Notes on a minibinder against a histidine triad domain protein

The starting design is an 89-residue helical minibinder that rests its second and third helices against a mostly loop-built surface of the target, a histidine triad domain protein from the Terrabacteria group. All structures and binding effects here are model predictions, so experiments might show otherwise.

Target sequence: MDDCIFCKLAQGAIPTDMVYQNEQAAAFKDAHPLAPVHVLVVPKTHHENILDGVDGQLLAGMLDCVEHVVDTCGVRESGFRIVANTGDDAGQTVHHLHWHILGGHRLSDTLA

Starting design: SEAEIRREIERLLREVEALLRRLEAAIYRRYRGLPPSDPRRKRAERRLEGRRAIVRYIKLKVRKGKFLRRARDFLRSFIEEVRAAIAAQ

This is the structural model for those sequences.
Amino acid sequence: MDDCIFCKLAQGAIPTDMVYQNEQAAAFKDAHPLAPVHVLVVPKTHHENILDGVDGQLLAGMLDCVEHVVDTCGVRESGFRIVANTGDDAGQTVHHLHWHILGGHRLSDTLA
Amino acid sequence: SEAEIRREIERLLREVEALLRRLEAAIYRRYRGLPPSDPRRKRAERRLEGRRAIVRYIKLKVRKGKFLRRARDFLRSFIEEVRAAIAAQ
Repeated sequence: MDDCIFCKLAQGAIPTDMVYQNEQAAAFKDAHPLAPVHVLVVPKTHHENILDGVDGQLLAGMLDCVEHVVDTCGVRESGFRIVANTGDDAGQTVHHLHWHILGGHRLSDTLA
Repeated sequence: SEAEIRREIERLLREVEALLRRLEAAIYRRYRGLPPSDPRRKRAERRLEGRRAIVRYIKLKVRKGKFLRRARDFLRSFIEEVRAAIAAQ
């Protein structure tokens, strides 16, 4: 989608700090990290959120990204959090599905 | 030189921001008779915000000194995309 920042980042039209990618999704560093490890896993096709046409193949591609990211960033043993924000109450500002991977230090116990 | 690339990027950013203000005005004029909940209006406004997010991202990377030549090349192309979007209104 020509007007979506995450489409352009995931497809490589705009260069970014890429960690890993496969046919379904790309993983790249968040521009405003909230933790020492803050990586976004983003579908290469446009899906507004996790309930928008997401199938098993896409989910498998995104999970593959998670595994490579946690290994590359060294948080498999220490631990990490995956967050998918959907809608205004969850603070979603970019309307293209993305999972946050957060880790690299003790994360807050606050979930809400 | 890097200084020349930065000056060109600043000029391109000023141009694209002016074009985005024109696009916003065109969208407003086209949809002003429709409620904010209208799907066509919402879609147009979200596409405009997406373009603004792209500009904000480029500004951030340029400020950090990253990808200067690629940012310039992208902005040249992106300006033409925004001009086409204005013409399509």

Binder residues Ile54, Tyr57 and Phe74 together cover target Ile5, Lys8, Leu9 and Ile14, while binder Phe67 and Arg70 lie against target Pro15. Salt bridges surround this patch, joining binder Arg46 to target Glu48, Arg47 to Asp3, Lys61 and Lys66 to Asp17, and Glu81 to Lys8. Each design is made from, and compared with, the best so far, called the parent.

Design 1. F67H replaces a binder loop phenylalanine that touches target Pro15 and Thr16. Next to the parent, the variant is predicted to bind about equally well, and it is not kept. Histidine holds on to Pro15 but loses Thr16, suggesting that a ring against the proline is enough here.

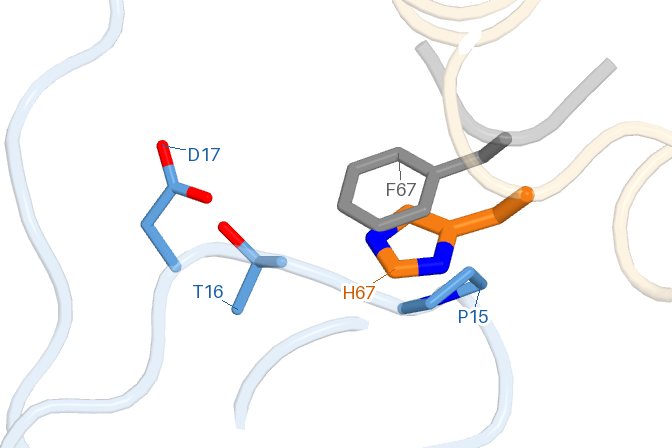
F67H near target Pro15, Thr16 and Asp17, with the old side chain gray, the new one orange and target residues blue. Only one of the repeated predictions is pictured each time, with dashes for its possible hydrogen bonds; the text goes by what most predictions agree on, which may be fewer bonds.

Design 2. R47L changes a helix 2 arginine that lies against target Asp3 and forms a salt bridge with it. With R47L introduced, predicted affinity falls, so the parent stays. Leucine touches target Asp2 instead, while Asp3 loses contact with binder Ile54 and sits near the like charge of binder Glu81. A hydrocarbon side chain is probably a poor partner for this acidic stretch.

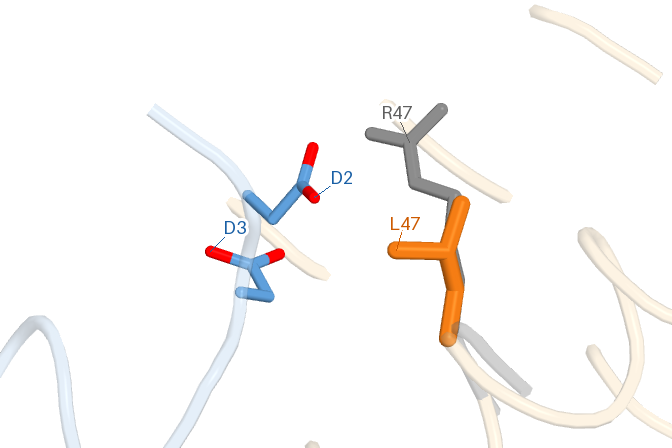
R47L beside target Asp2 and Asp3.

Design 3. R46Y and R70Y replace binder Arg46, which pairs with target Glu48 and hydrogen-bonds to His95, and Arg70, which rests on target Pro15. The modelled interaction suffers, and both are dropped. The tyrosines still reach His95 and Pro15, but the Glu48 salt bridge disappears and binder Ile54 leaves target Ile14. The lost charge pair is a plausible cause, though neither mutation is tested alone.

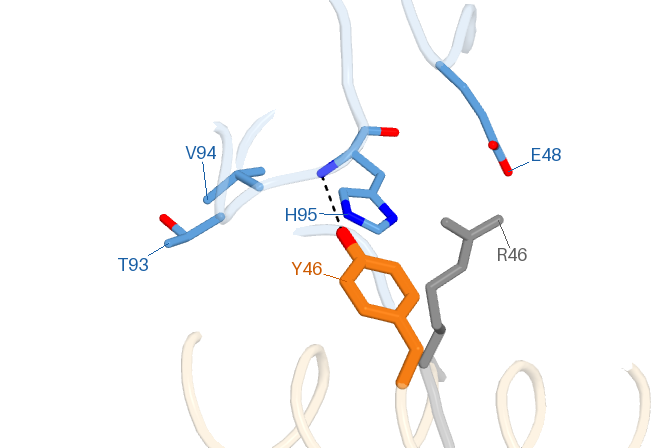
R46Y with target Glu48, Thr93, Val94 and His95.

Design 4. R46K shortens the binder's partner for target Glu48 and His95, and F74E replaces the helix 3 ring covering target Lys8 and Ile14. Predicted affinity turns out far lower, and the parent stands. No reliable bound arrangement emerges, so new contacts cannot be read. Burying a carboxylate against Ile14 would likely be costly, but the lysine may share the blame.

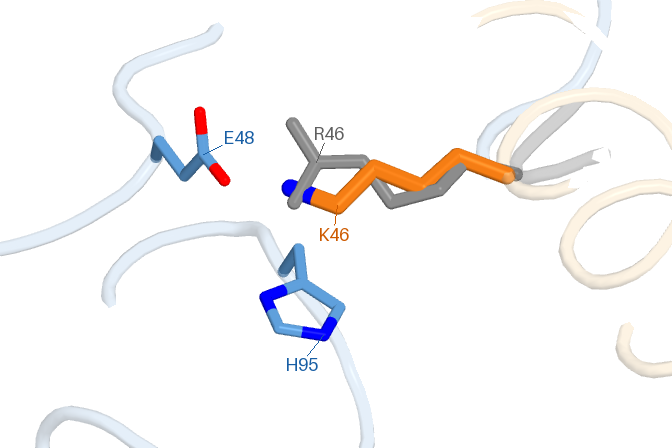
R46K, laid onto the parent's pose, with target Glu48 and His95.

Design 5. K61H replaces a helix 2 lysine that pairs with target Asp17. Should it be made, recognition of the target is expected to continue largely unaltered, so Lys61 stays. Histidine makes no lasting target contact. The salt bridge seems dispensable, perhaps because binder Lys66 also pairs with Asp17.

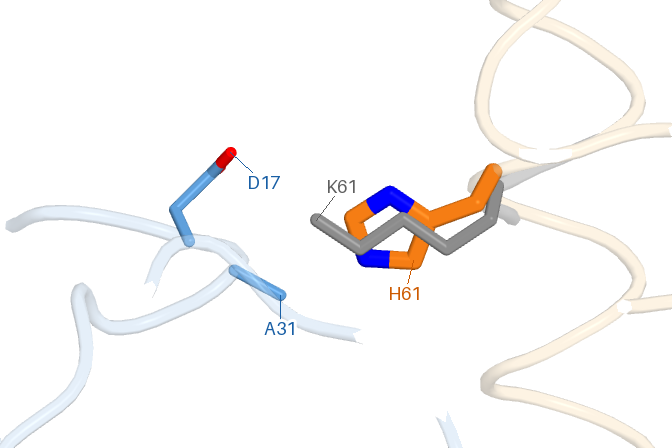
K61H with target Asp17 and Ala31.

Design 6. I54L alters the helix 2 residue nestled among target Asp3, Ile5, Lys8 and Ile14. The computed verdict on binding is much worse, and the mutation is discarded. The complex can no longer be placed with confidence. Leucine is as large and about as hydrophobic as isoleucine but branches one carbon farther out, so this site probably depends on exact shape.

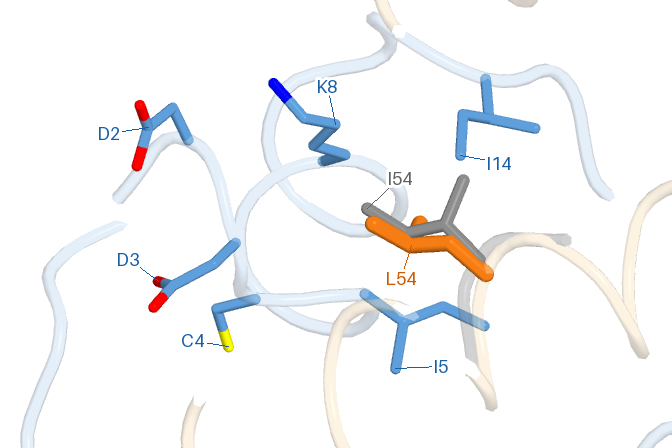
I54L among target Asp3, Ile5, Lys8 and Ile14.

Design 7. R47K and R70K swap the binder arginines at target Asp3 and Pro15 for lysines. Next to the parent, this variant is predicted to bind worse, and it is set aside. Both lysines touch the same partners, but Asp3 loses its salt bridge and its contact with binder Ile54, while binder Leu60 gains target Ala31. Positive charge alone apparently cannot replace arginine's reach and broad guanidinium group at one or both positions.

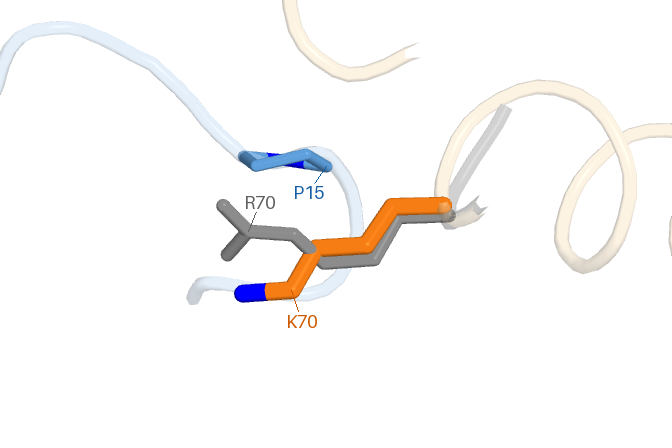
R70K beside target Pro15.

Design 8. K61M puts an uncharged, flexible side chain in place of the binder lysine paired with target Asp17. With K61M introduced, predicted affinity rises, and this design becomes the parent. Methionine has no stable target contact here, but binder Lys64 gains a hydrogen bond to the backbone of target Ala31. Histidine also removes the salt bridge, without benefit, so the gain may come indirectly from how methionine settles this end of helix 2.

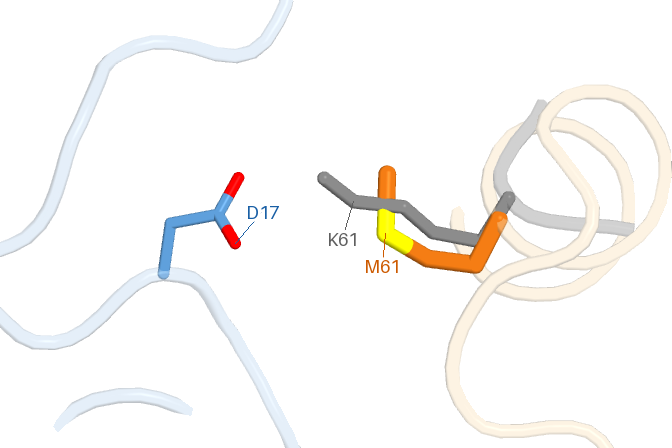
K61M with target Asp17.

Design 9. L60Q changes a helix 2 leucine that leans on target His32. The modelled interaction is essentially unaffected, and Leu60 remains. Glutamine hydrogen-bonds to His32, apparently an even trade for the nonpolar contact.

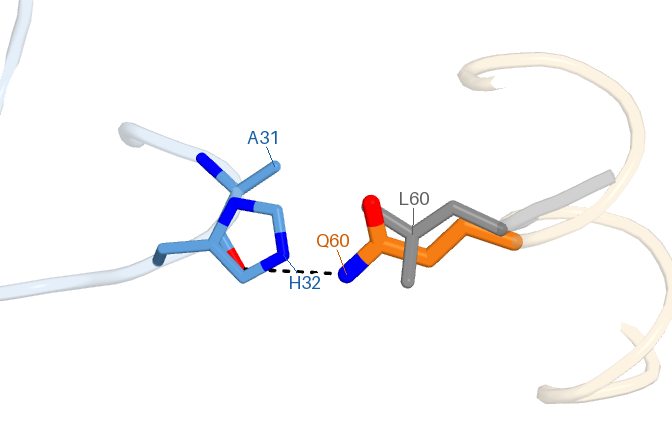
L60Q beside target Ala31 and His32.

Design 10. R51Y replaces a helix 2 arginine that touches target Asp3 without forming a salt bridge. Predicted affinity turns out higher, and the mutation is carried forward. Tyrosine lies against target Asp2 and Asp3 and hydrogen-bonds to Asp2. A ring with a polar tip may suit these exposed aspartates well enough to offset two losses, the salt bridge from binder Arg47 to Asp3 and the contact of binder Ile54 with target Ile14.

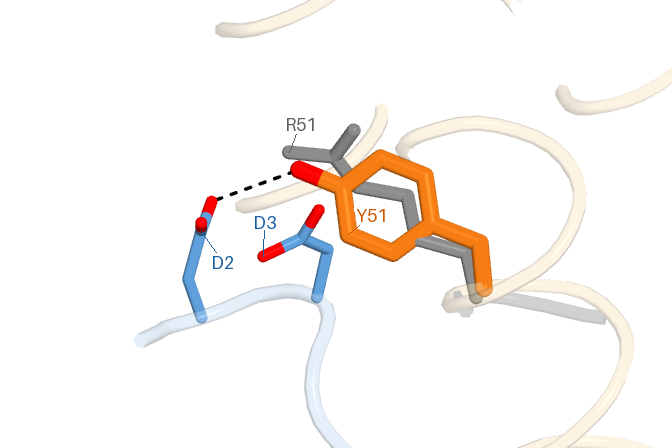
R51Y beside target Asp2 and Asp3.

Design 11. L60T and F78T replace binder Leu60, now only grazing target Ala31 and His32, and Phe78, which just brushes target Asp2. Should both be made, recognition is expected to deteriorate, so neither is kept. Thr60 stays marginal and Thr78 has no lasting contact. Binder Arg47 regains its bridge to target Asp3, while binder Phe67 loses target Thr16. These shifts explain little, and threonine's low helix propensity may matter more.

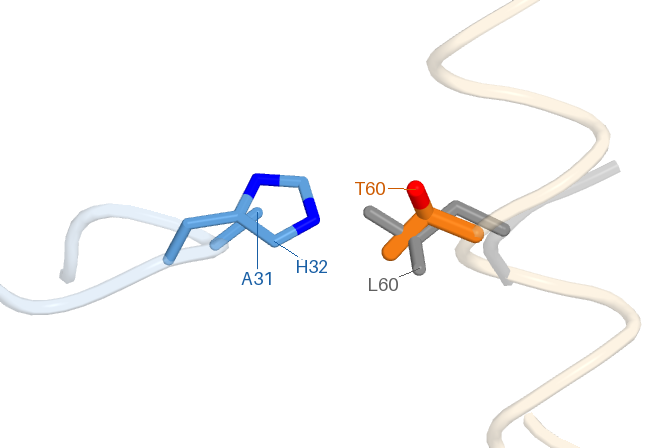
L60T with target Ala31 and His32.

Design 12. I79V trims a helix 3 residue with no regular target contact. The computed verdict on binding is steady, and the parent is retained. Valine also stays off the target, and the fold presumably tolerates one carbon fewer.

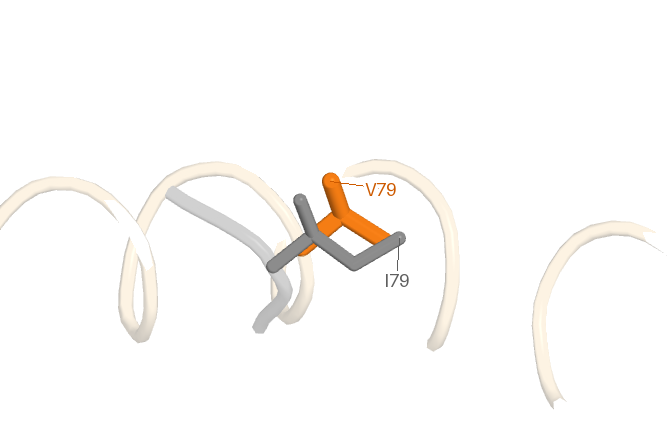
I79V, with no target residue close enough to draw.

Design 13. Y51N removes the binder ring on target Asp2 and Asp3, and R70W replaces an arginine that touches target Pro15 and now hydrogen-bonds to the Gly12 backbone. Next to the parent, the variant is predicted to bind worse, and it is dropped. Asn51 hardly reaches Asp3, while Trp70 covers target Ile14 and Pro15 without the hydrogen bond. Among other shifts, binder Arg47 loses a salt bridge to Asp2. A looser hold on the aspartates may outweigh the added packing, but the two mutations' effects cannot be separated.

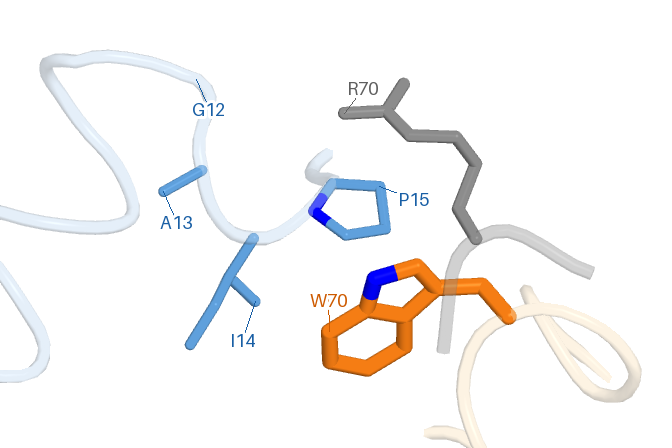
R70W with target Gly12, Ala13, Ile14 and Pro15.

Design 14. L60P and K64R change binder Leu60, at the fringe of target Ala31 and His32, and Lys64, which hydrogen-bonds to the Ala31 backbone. With both introduced, predicted affinity falls sharply, and the parent stays. Pro60 makes no persistent contact, and Arg64 only skims Ala31. Proline lacks a backbone amide hydrogen and probably distorts helix 2, though the lost bond to Ala31 may contribute.

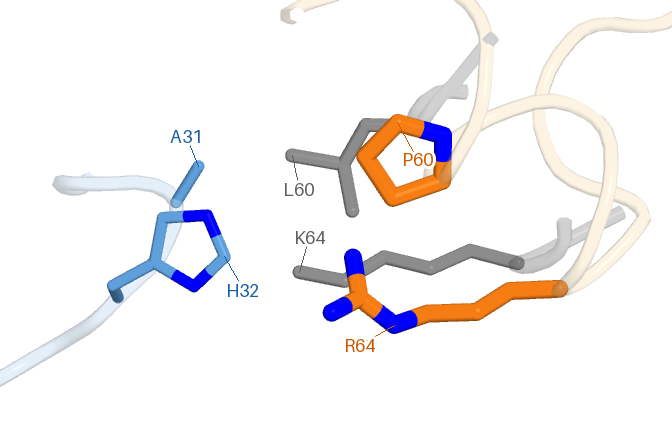
L60P and K64R with target Ala31 and His32.

Design 15. E10A removes a charge from binder helix 1 that has no steady partner on the target. The modelled interaction is about the same, and the mutation is not adopted. Alanine makes no contact either, as expected this far from the interface.

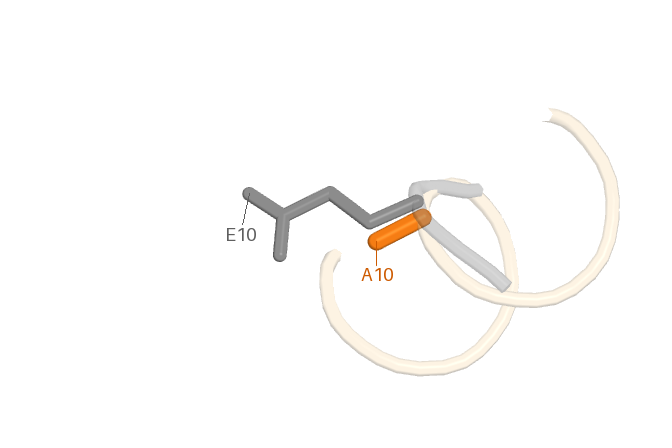
E10A, with no target residue near enough to show.

Design 16. R32G, in a binder loop, and A71L, in helix 3, change two residues without stable target contacts. Predicted affinity turns out higher, and both are kept. Gly32 stays off the target, while Leu71 reaches target Pro15, which binder Met61 touches in the parent but now leaves. Binder Tyr57 gains a hydrogen bond to the Pro15 backbone, binder Ile54 regains target Ile14, and binder Glu81 meets target Asp2. Leucine packing against the proline ring is the likelier cause, but a loop effect cannot be excluded.

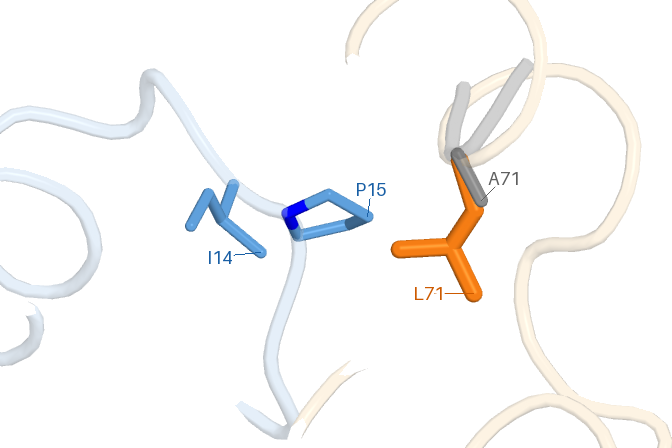
A71L beside target Ile14 and Pro15.

The best overall is design 16, which carries R32G, R51Y, K61M and A71L. It is predicted to bind far better than the start, with a confidently modelled interface.

Final design: SEAEIRREIERLLREVEALLRRLEAAIYRRYGGLPPSDPRRKRAERRLEGYRAIVRYIKLMVRKGKFLRRLRDFLRSFIEEVRAAIAAQ

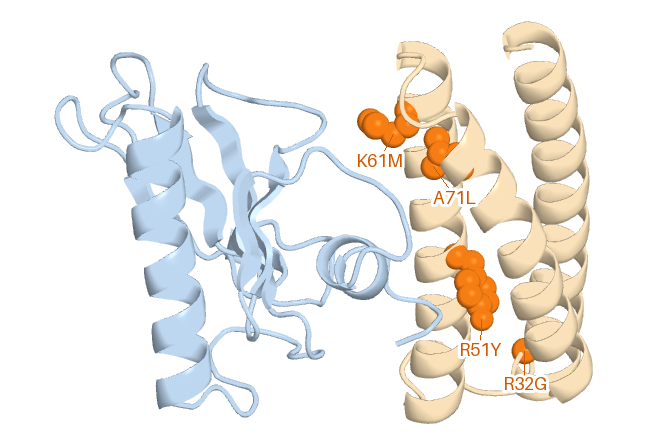
The whole final complex, with the target pale blue, the binder pale orange and side chains that differ from the start as orange spheres.

Against this target, the predictions favor a closely fitted nonpolar center. Binder Ile54, Tyr57 and Phe74 cover the patch around target Ile5 and Ile14, although only Ile54 is tested alone and Tyr57 is never varied. Target Pro15 is best covered by a ring at binder position 67, with Arg70 and probably Leu71 alongside. At the acidic rim, the favored binder keeps Arg46 at target Glu48, Arg47 and Tyr51 at Asp3, and the untested Lys66 at Asp17. Binder position 61 does better with methionine than with a salt-bridging lysine, and position 60 accepts leucine or glutamine.

The predictions argue against leucine at binder positions 47 and 54. With less certainty, because these mutations come in pairs, they also disfavor a charge at 74, a small polar residue at 51, replacing Arg46 or Arg70, proline at 60, and threonine at 60 and 78.